# Mutating a nanobody against a Bacillota kinase-domain protein

The target is a phosphoribulokinase/uridine kinase domain-containing protein from Bacillota.

Target sequence: MEVRKLALEINGEIERLSKEKKSLLIAIDGRSASGKSSLARALCETHGYGLVSMDDFFLRSQQRTSERLSEIGGNIDYERFTEEVLLPLSRGKKVSYRPFNCQVMDFDEEKTLDLPGVVIVEGSYSLHPRFQDYYDLKIFLDLEPERQLNRIEKRNPDKFKDFKDKWIPMEEAYFNGFSIRRIADRVYSTDYCLETE

Starting nanobody, numbered sequentially along the chain: QVQLQESGGGLVQPGGSLRLSCIASGRIDSIILMGWFRQVPGKERTFVSGIFWAVGFTYYVNSVKGRFTISRDRAKNTVYLQMNSLKPEDTAVYYCAALDAEDFEYYWGQGTQVTVSS

A model of the two together, with the target as the first chain:
Amino acid sequence: MEVRKLALEINGEIERLSKEKKSLLIAIDGRSASGKSSLARALCETHGYGLVSMDDFFLRSQQRTSERLSEIGGNIDYERFTEEVLLPLSRGKKVSYRPFNCQVMDFDEEKTLDLPGVVIVEGSYSLHPRFQDYYDLKIFLDLEPERQLNRIEKRNPDKFKDFKDKWIPMEEAYFNGFSIRRIADRVYSTDYCLETE
Amino acid sequence: QVQLQESGGGLVQPGGSLRLSCIASGRIDSIILMGWFRQVPGKERTFVSGIFWAVGFTYYVNSVKGRFTISRDRAKNTVYLQMNSLKPEDTAVYYCAALDAEDFEYYWGQGTQVTVSS
């Protein structure tokens, strides 16, 4: 299924939900390299949806304790995401947050969202149990493990070993430990999509 | 620093079984995940299986799913790899590995040879 065709299908669902609720929060979770960012961009380019990347909410260096990293999904700053993004959105308020930058292991310049009617949260860990009840639509993008590795090697050859040996095992523990596919409203495969990340 | 000692390698016929063990000692309180890598001569070490130390969730690469089982005994600081239905392509040096939370790097044992041959 191509990313643009998937975006059309999902936007149809968003439009249906918008008839029942004026503010919507949509999660796009999934495997690394499954096309989450491409799907989110496709949705946002044709509509005035807000976009928050879960990649902006990884832990900073001082937060990376052995206790925290031993948690399933513990590499996500779920406290900061809740306080800076989810709570303001749930209260109908403007969102202002400082995105994490993995190059410096600290914050980048502040981002803001002016209360769009639809906000998309995209990235692995978006469906963490702490966040699940906030979402109106929960999407999971899946990908065959071998195809995932091939895409990551092509996209990020310098980081491929770390993904294969560290980040993918951590993601799989999260997907299985919290049954993320089961709690998703929609599960899609992007094995044959031409526009993926 | 953590120290890892493997045991249980050997020679086995195709279809046979082996059980690898690895005992961790030294600085073990910051281990996130313990597991196994394997290395064929001339190639890089590749991940085989891991177990999250505190919570017990397991991960396997596709080529060993259904044949290999990883487990742990936290009281003995030991991880095990039960390898069933062994194939010639499983022949490798198997390294015990521990992922340390403080630097997010793997630490290694000395390796144990597994040879699957008729």

All structures and effects on binding described here come from a prediction model, and none is a laboratory measurement.

## 1. S30I and F57Y

What happens when the binder gains an isoleucine in CDR1 and a ring hydroxyl in CDR2?

Result: The mutant ranks worse than its parent, the starting design. Position 30 only grazes target S66 either way. Y57 keeps the phenylalanine's contacts with target I72 and G177 and adds A173 and N176, while binder F52 loses target P169. That loss may outweigh the gains, but neither mutation is tested alone.

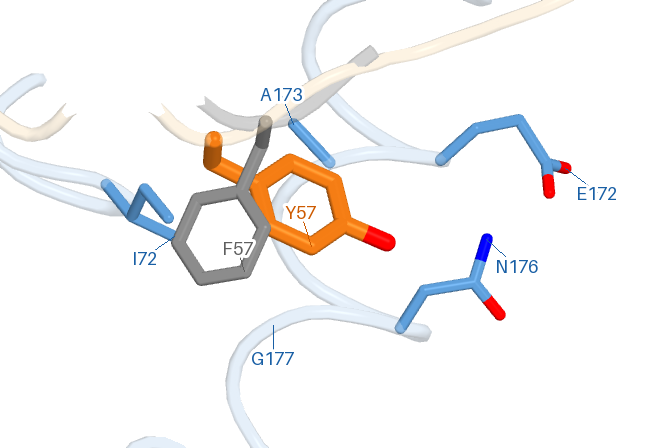
F57Y near target I72, A173, N176 and G177, with the old side chain gray, the new one orange and target residues blue. Each close-up shows one of several predicted models, with close polar atoms joined by dashes; the text counts only contacts that most of the models share.

## 2. D29N and Y106F

How does the binder respond to losing a charge in CDR1 and a hydroxyl in CDR3?

Result: Predicted affinity decreases sharply. Binder Y106 hydrogen-bonds to the backbone of target D165. F106 still lies against D165 and K166 but cannot make that bond, and position 29 loses its faint touch on target S66. The pose shifts, pulling binder F52 off target P169 and M170 and bringing binder E44 near the like-charged target E153. The hydrogen bond may help anchor the pose, though D29N could also matter.

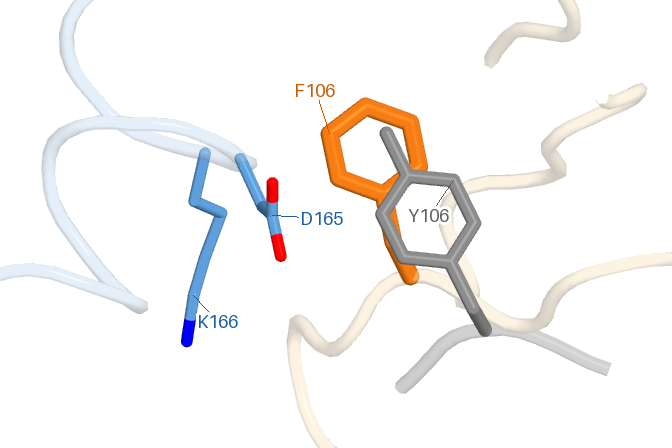
Y106F beside target D165 and K166.

## 3. I32L and W53P

What follows from swapping isoleucine for its isomer in CDR1 and tryptophan for proline in CDR2?

Result: The pair is predicted to strengthen binding, and this mutant becomes the parent. I32 rests on target L69, whereas L32 only brushes L69, S70 and M170. Position 53 has no steady target contact before or after. Binder F57 moves from target I72 and G177 to the helical E172 and A173. Proline restricts the backbone and might reseat CDR2, but either mutation could be responsible.

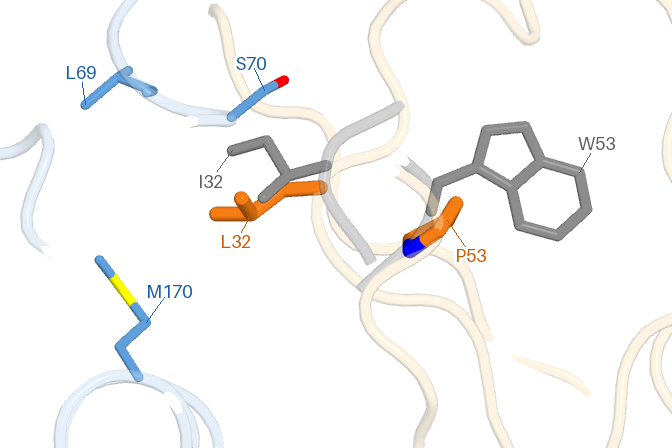
I32L and W53P with target L69, S70 and M170.

## 4. F52L and Y59F

What if CDR2 gives up the ring at 52 and the hydroxyl at 59?

Result: This mutant scores far below the parent. Binder F52 covers target P169, M170 and A173, a nonpolar helical patch well suited to a flat ring. L52 merely skims S70, I72 and A173. In the shifted pose, F59 leaves P169, and binder R45 loses its backbone hydrogen bond to target K161. A new salt bridge from binder K43 to target E146 apparently cannot compensate.

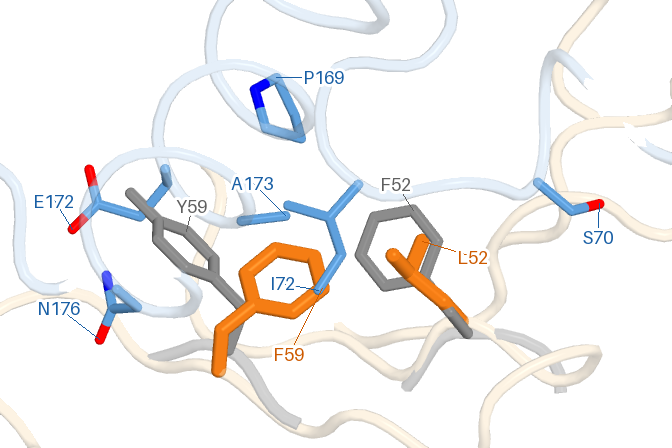
F52L and Y59F near target I72, P169, E172 and A173, with the parent laid onto the mutant's pose.

## 5. L33S, F57M and Y106L

How does the binder fare with one substitution in each CDR?

Result: It ranks far worse, and the model cannot place it confidently. In the parent, L33 lightly touches target D165 and P169, F57 lies along E172, A173 and N176, and Y106 hydrogen-bonds to the backbone of D165. Leucine cannot supply that bond, and serine at 33 removes nonpolar bulk. With no reliable complex, the cause stays open.

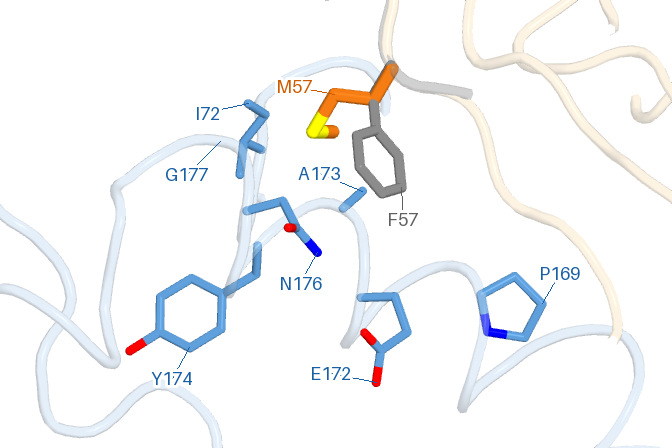
F57M near target E172, A173 and N176, with the mutant laid onto the parent's pose.

## 6. F52W and V55I

What does extra nonpolar bulk do in CDR2?

Result: The mutations are predicted to weaken binding greatly. I55 meets target I72 just as valine does. W52 keeps target P169 and A173 but loses M170, and binder L99 comes away from target K166. The larger ring may fit this patch less well than phenylalanine, although V55I could contribute.

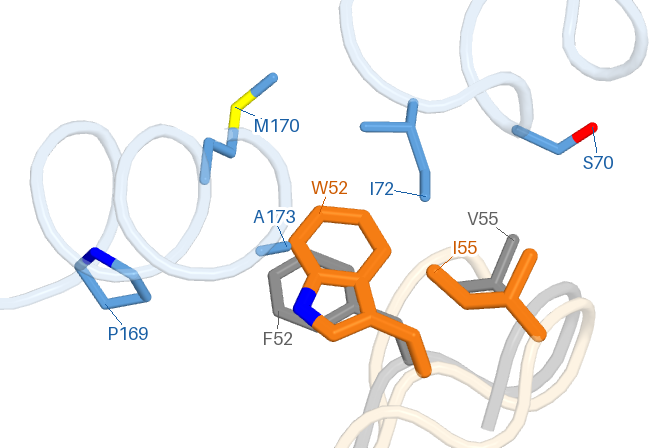
F52W and V55I with target I72, P169, M170 and A173.

## 7. S30Q, L32F and F52S

What happens if CDR1 gains a glutamine and a ring while CDR2 trades a ring for serine?

Result: Predicted affinity falls steeply, and no dependable pose emerges. The parent's S30 and L32 make only glancing contacts, whereas its F52 covers target P169, M170 and A173. A small, polar serine would leave that patch exposed, making F52S a plausible but unproven cause.

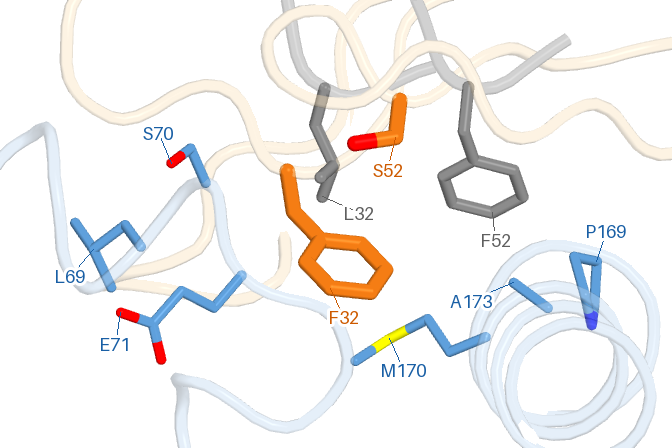
L32F and F52S near target L69, S70, P169, M170 and A173.

## 8. F52L, F57L and Y59H

How does CDR2 fare with two leucines and a histidine in place of its phenylalanines and tyrosine?

Result: The mutant ranks far below the parent. L52 holds only target A173, giving up P169 and M170. L57 leaves target E172, A173 and N176 for I72 and G177, while H59 keeps the tyrosine's partners, P169 and E172. Thinner coverage of the target helix is a likely explanation.

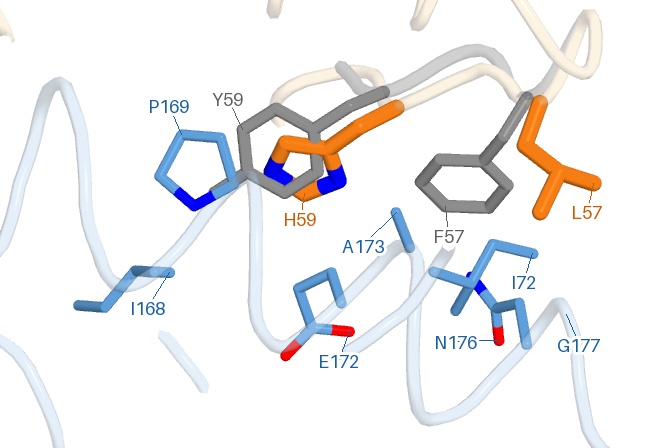
F57L and Y59H near target I72, P169, E172 and G177.

## 9. L32K, L99A and F104R

What is the effect of adding positive charges to CDR1 and CDR3 and shortening residue 99?

Result: Binding is predicted to weaken greatly, with no trustworthy placement of the binder. In the parent, L99 leans on target K166, F104 contacts K166, W167 and M170, and L32 brushes L69 and M170. Positive charges may sit badly beside these nonpolar groups and the lysine, and alanine may be too short to reach K166.

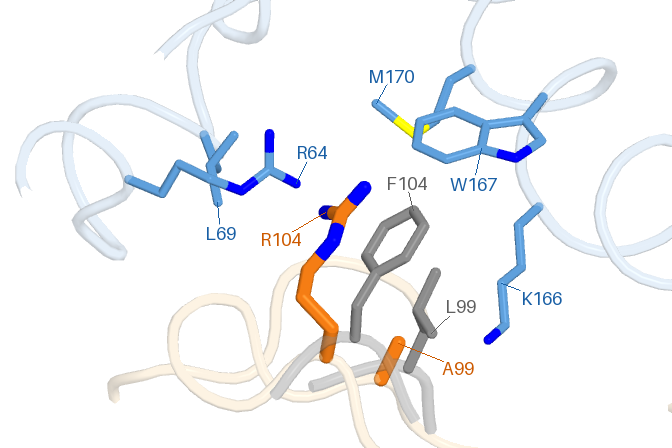
F104R and L99A near target K166, W167 and M170, with the mutant laid onto the parent's pose.

## 10. S30G and Y59F

Both mutations remove a hydroxyl, one in CDR1 and one in CDR2. Does that matter?

Result: The mutant scores below the parent. G30 still grazes target S66, F59 still lies against target P169 and E172, and binder A54 gains a contact with target S70. These contacts do not explain the decline.

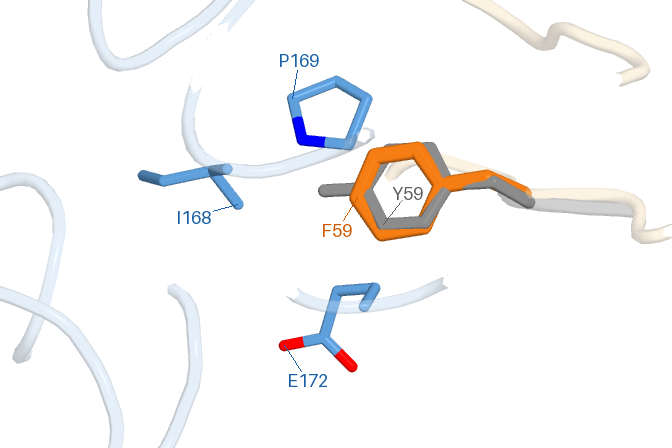
Y59F beside target I168, P169 and E172.

## 11. S30L, Y59F and A101Y

What if Y59F comes with larger residues in CDR1 and CDR3?

Result: Predicted affinity drops a long way. Binder A101 contacts target L69, but Y101 meets S66 instead. L30 has no steady partner, and F59 adds target A173. The pose shifts, separating binder F52 from target P169 and M170 and breaking the backbone hydrogen bond between binder R45 and target K161. Tyrosine may be too large at 101, though the other mutations cannot be excluded.

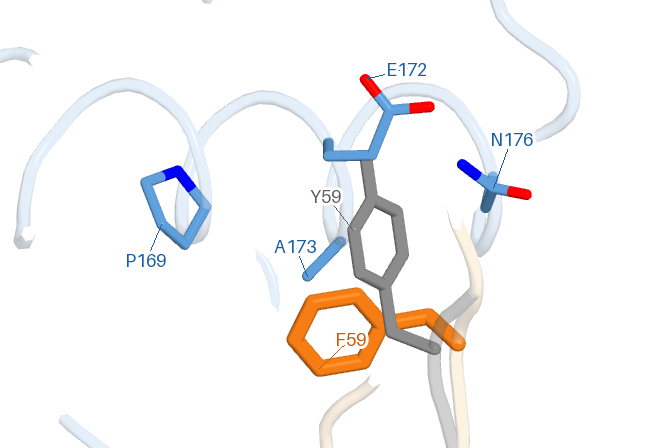
Y59F near target P169, E172 and A173, with the parent laid onto the mutant's pose.

## 12. V55N and F104S

What do small polar residues do at nonpolar contact positions in CDR2 and CDR3?

Result: The mutant ranks about level with the parent, which is retained. N55 still touches target I72. S104 loses the ring's packing against target K166, W167 and M170 but keeps the backbone hydrogen bond to K166. Binder E105 also loses its salt bridge to K166, while binder L32 and F52 gain target S70 and I72, respectively. The ring and the salt bridge thus appear dispensable here, unless those gains mask their loss.

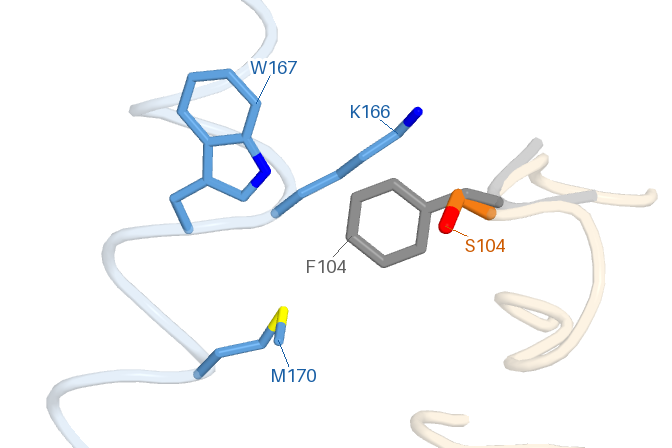
F104S beside target K166, W167 and M170.

## 13. F52V, L99F and F104W

What comes of shrinking residue 52 in CDR2 while enlarging 99 and 104 in CDR3?

Result: This mutant ranks much worse and adopts a different pose. V52 keeps only target P169. F99 moves from target K166 to E172, and W104 lands on L149 and I168, without the backbone hydrogen bond to K166. Less coverage at 52, crowding in CDR3, or both may displace the binder.

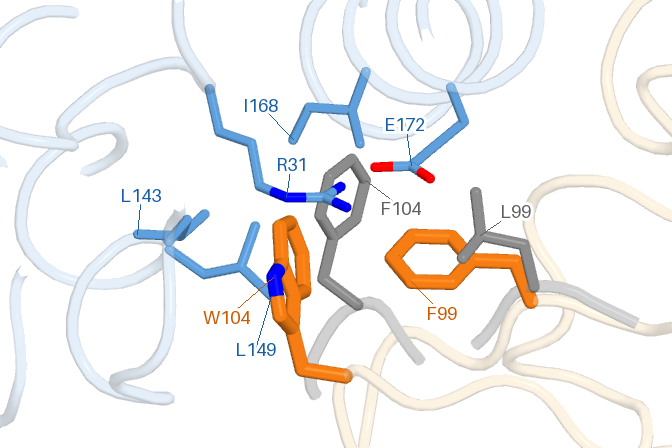
F104W and L99F near target L149, I168 and E172, with the parent laid onto the mutant's pose.

## 14. S30I, A101V and E102F

How does the binder respond to more hydrophobic residues at 30 in CDR1 and at 101 and 102 in CDR3?

Result: Predicted affinity increases, and this mutant becomes the parent. V101 keeps the alanine's contact with target L69 and adds S66. F102 gives up the glutamate's hydrogen bond to target S66 but spreads across T65, S66 and L69, at the start of a helix. Binder F104 loses its packing against target K166, and I30 has no steady contact. Burying more surface around L69 probably helps, though the two CDR3 mutations cannot be credited separately.

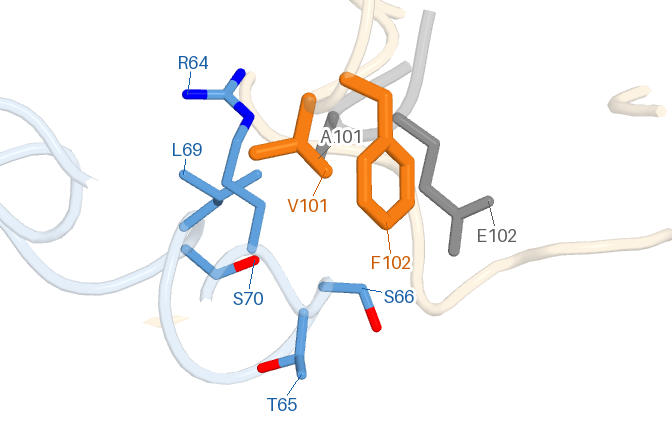
A101V and E102F with target T65, S66 and L69.

## 15. L32Y and F57L

What happens when CDR1 gains a ring and CDR2 loses one?

Result: Predicted affinity is essentially unchanged, so the parent stays. Y32 keeps the leucine's contact with target M170 and adds S70. L57 keeps target A173 and trades E172 and N176 for G177. Either both positions are tolerant or their effects cancel. This suggests that F57L alone does not account for the large drop in mutant 8.

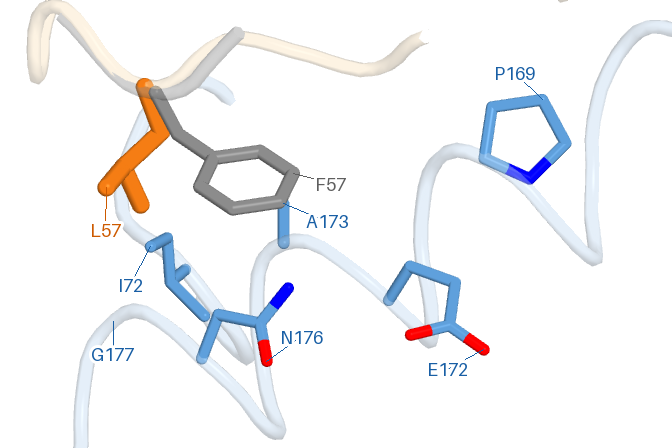
F57L near target E172, A173, N176 and G177.

## 16. D29N and Y59W

What follows when a neutral residue at 29 in CDR1 is paired with a larger ring at 59 in CDR2?

Result: The mutant scores far below the parent. D29 skims target S66 and S70, and N29 only S66. W59 keeps target P169 but loses E172. In the framework, binder F47 loses P169 and R45 loses its backbone hydrogen bond to target K161. Tryptophan may disturb the neighboring framework contacts, but D29N also appears in mutant 2 and remains a suspect.

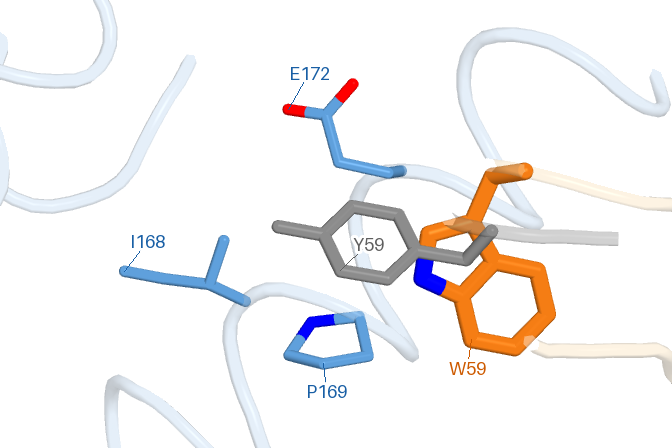
Y59W beside target I168, P169 and E172.

## 17. F57P and Y59F

How does CDR2 take a proline at 57 together with phenylalanine at 59?

Result: The pair is predicted to weaken binding substantially. P57 keeps target A173 but exchanges E172 and N176 for I72 and G177, while F59 retains P169 and E172. Leucine makes a similar exchange in mutant 15 with no net cost, so these contacts explain little. Proline's backbone constraint or the missing hydroxyl may matter more.

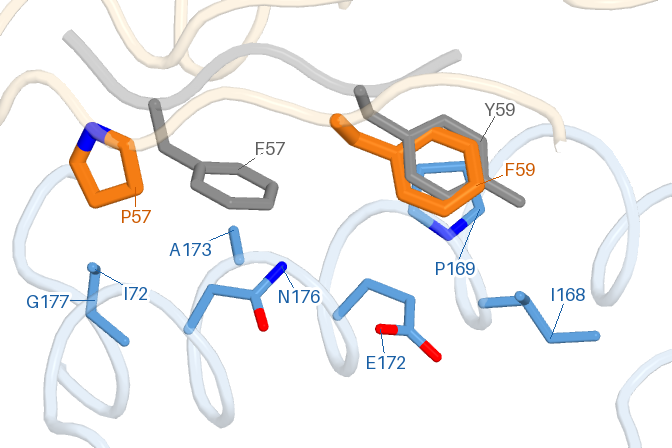
F57P and Y59F near target I72, P169, E172, A173 and G177.

## The final design and what the target wants

The best design is mutant 14, carrying S30I, I32L, W53P, A101V and E102F. It ranks far better than the start, and its interface is predicted with confidence.

Final sequence: QVQLQESGGGLVQPGGSLRLSCIASGRIDIILLMGWFRQVPGKERTFVSGIFPAVGFTYYVNSVKGRFTISRDRAKNTVYLQMNSLKPEDTAVYYCAALDVFDFEYYWGQGTQVTVSS

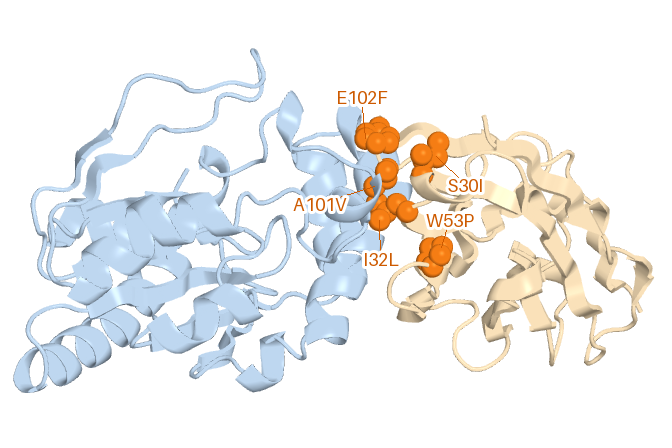
The final complex, with the target pale blue, the binder pale orange and side chains that differ from the start as orange spheres.

Because every mutant combines mutations, the preferences at single positions are inferences. The predictions favor a binder that covers the target's helical surface from K161 to N176, together with the neighboring stretch from T65 to I72.

In CDR2, they favor phenylalanine at 52 over target P169, M170 and A173, and tyrosine at 59 against P169 and E172. Every mutant replacing either ranks worse, whether the new side chain is smaller or larger. In CDR3, they favor the nonpolar pair V101 and F102 over target S66 and L69, leucine at 99 against K166, and tyrosine at 106 to hydrogen-bond with the backbone of D165.

The binder's framework takes part too. F37 and F47 lie against target D165, E44 forms a salt bridge with K161, and R45 makes a backbone hydrogen bond to the same lysine. Binder positions 32, 55, 57 and 104 allow some variation, with the backbone hydrogen bond from 104 to target K166 surviving even with serine.

The predictions argue against combinations that remove the binder's D29, put positive charge at 32 and 104, enlarge 99 and 104, or place tyrosine at 101 or proline at 57. Above all, they favor keeping the binder's F52 seated on target P169 and M170.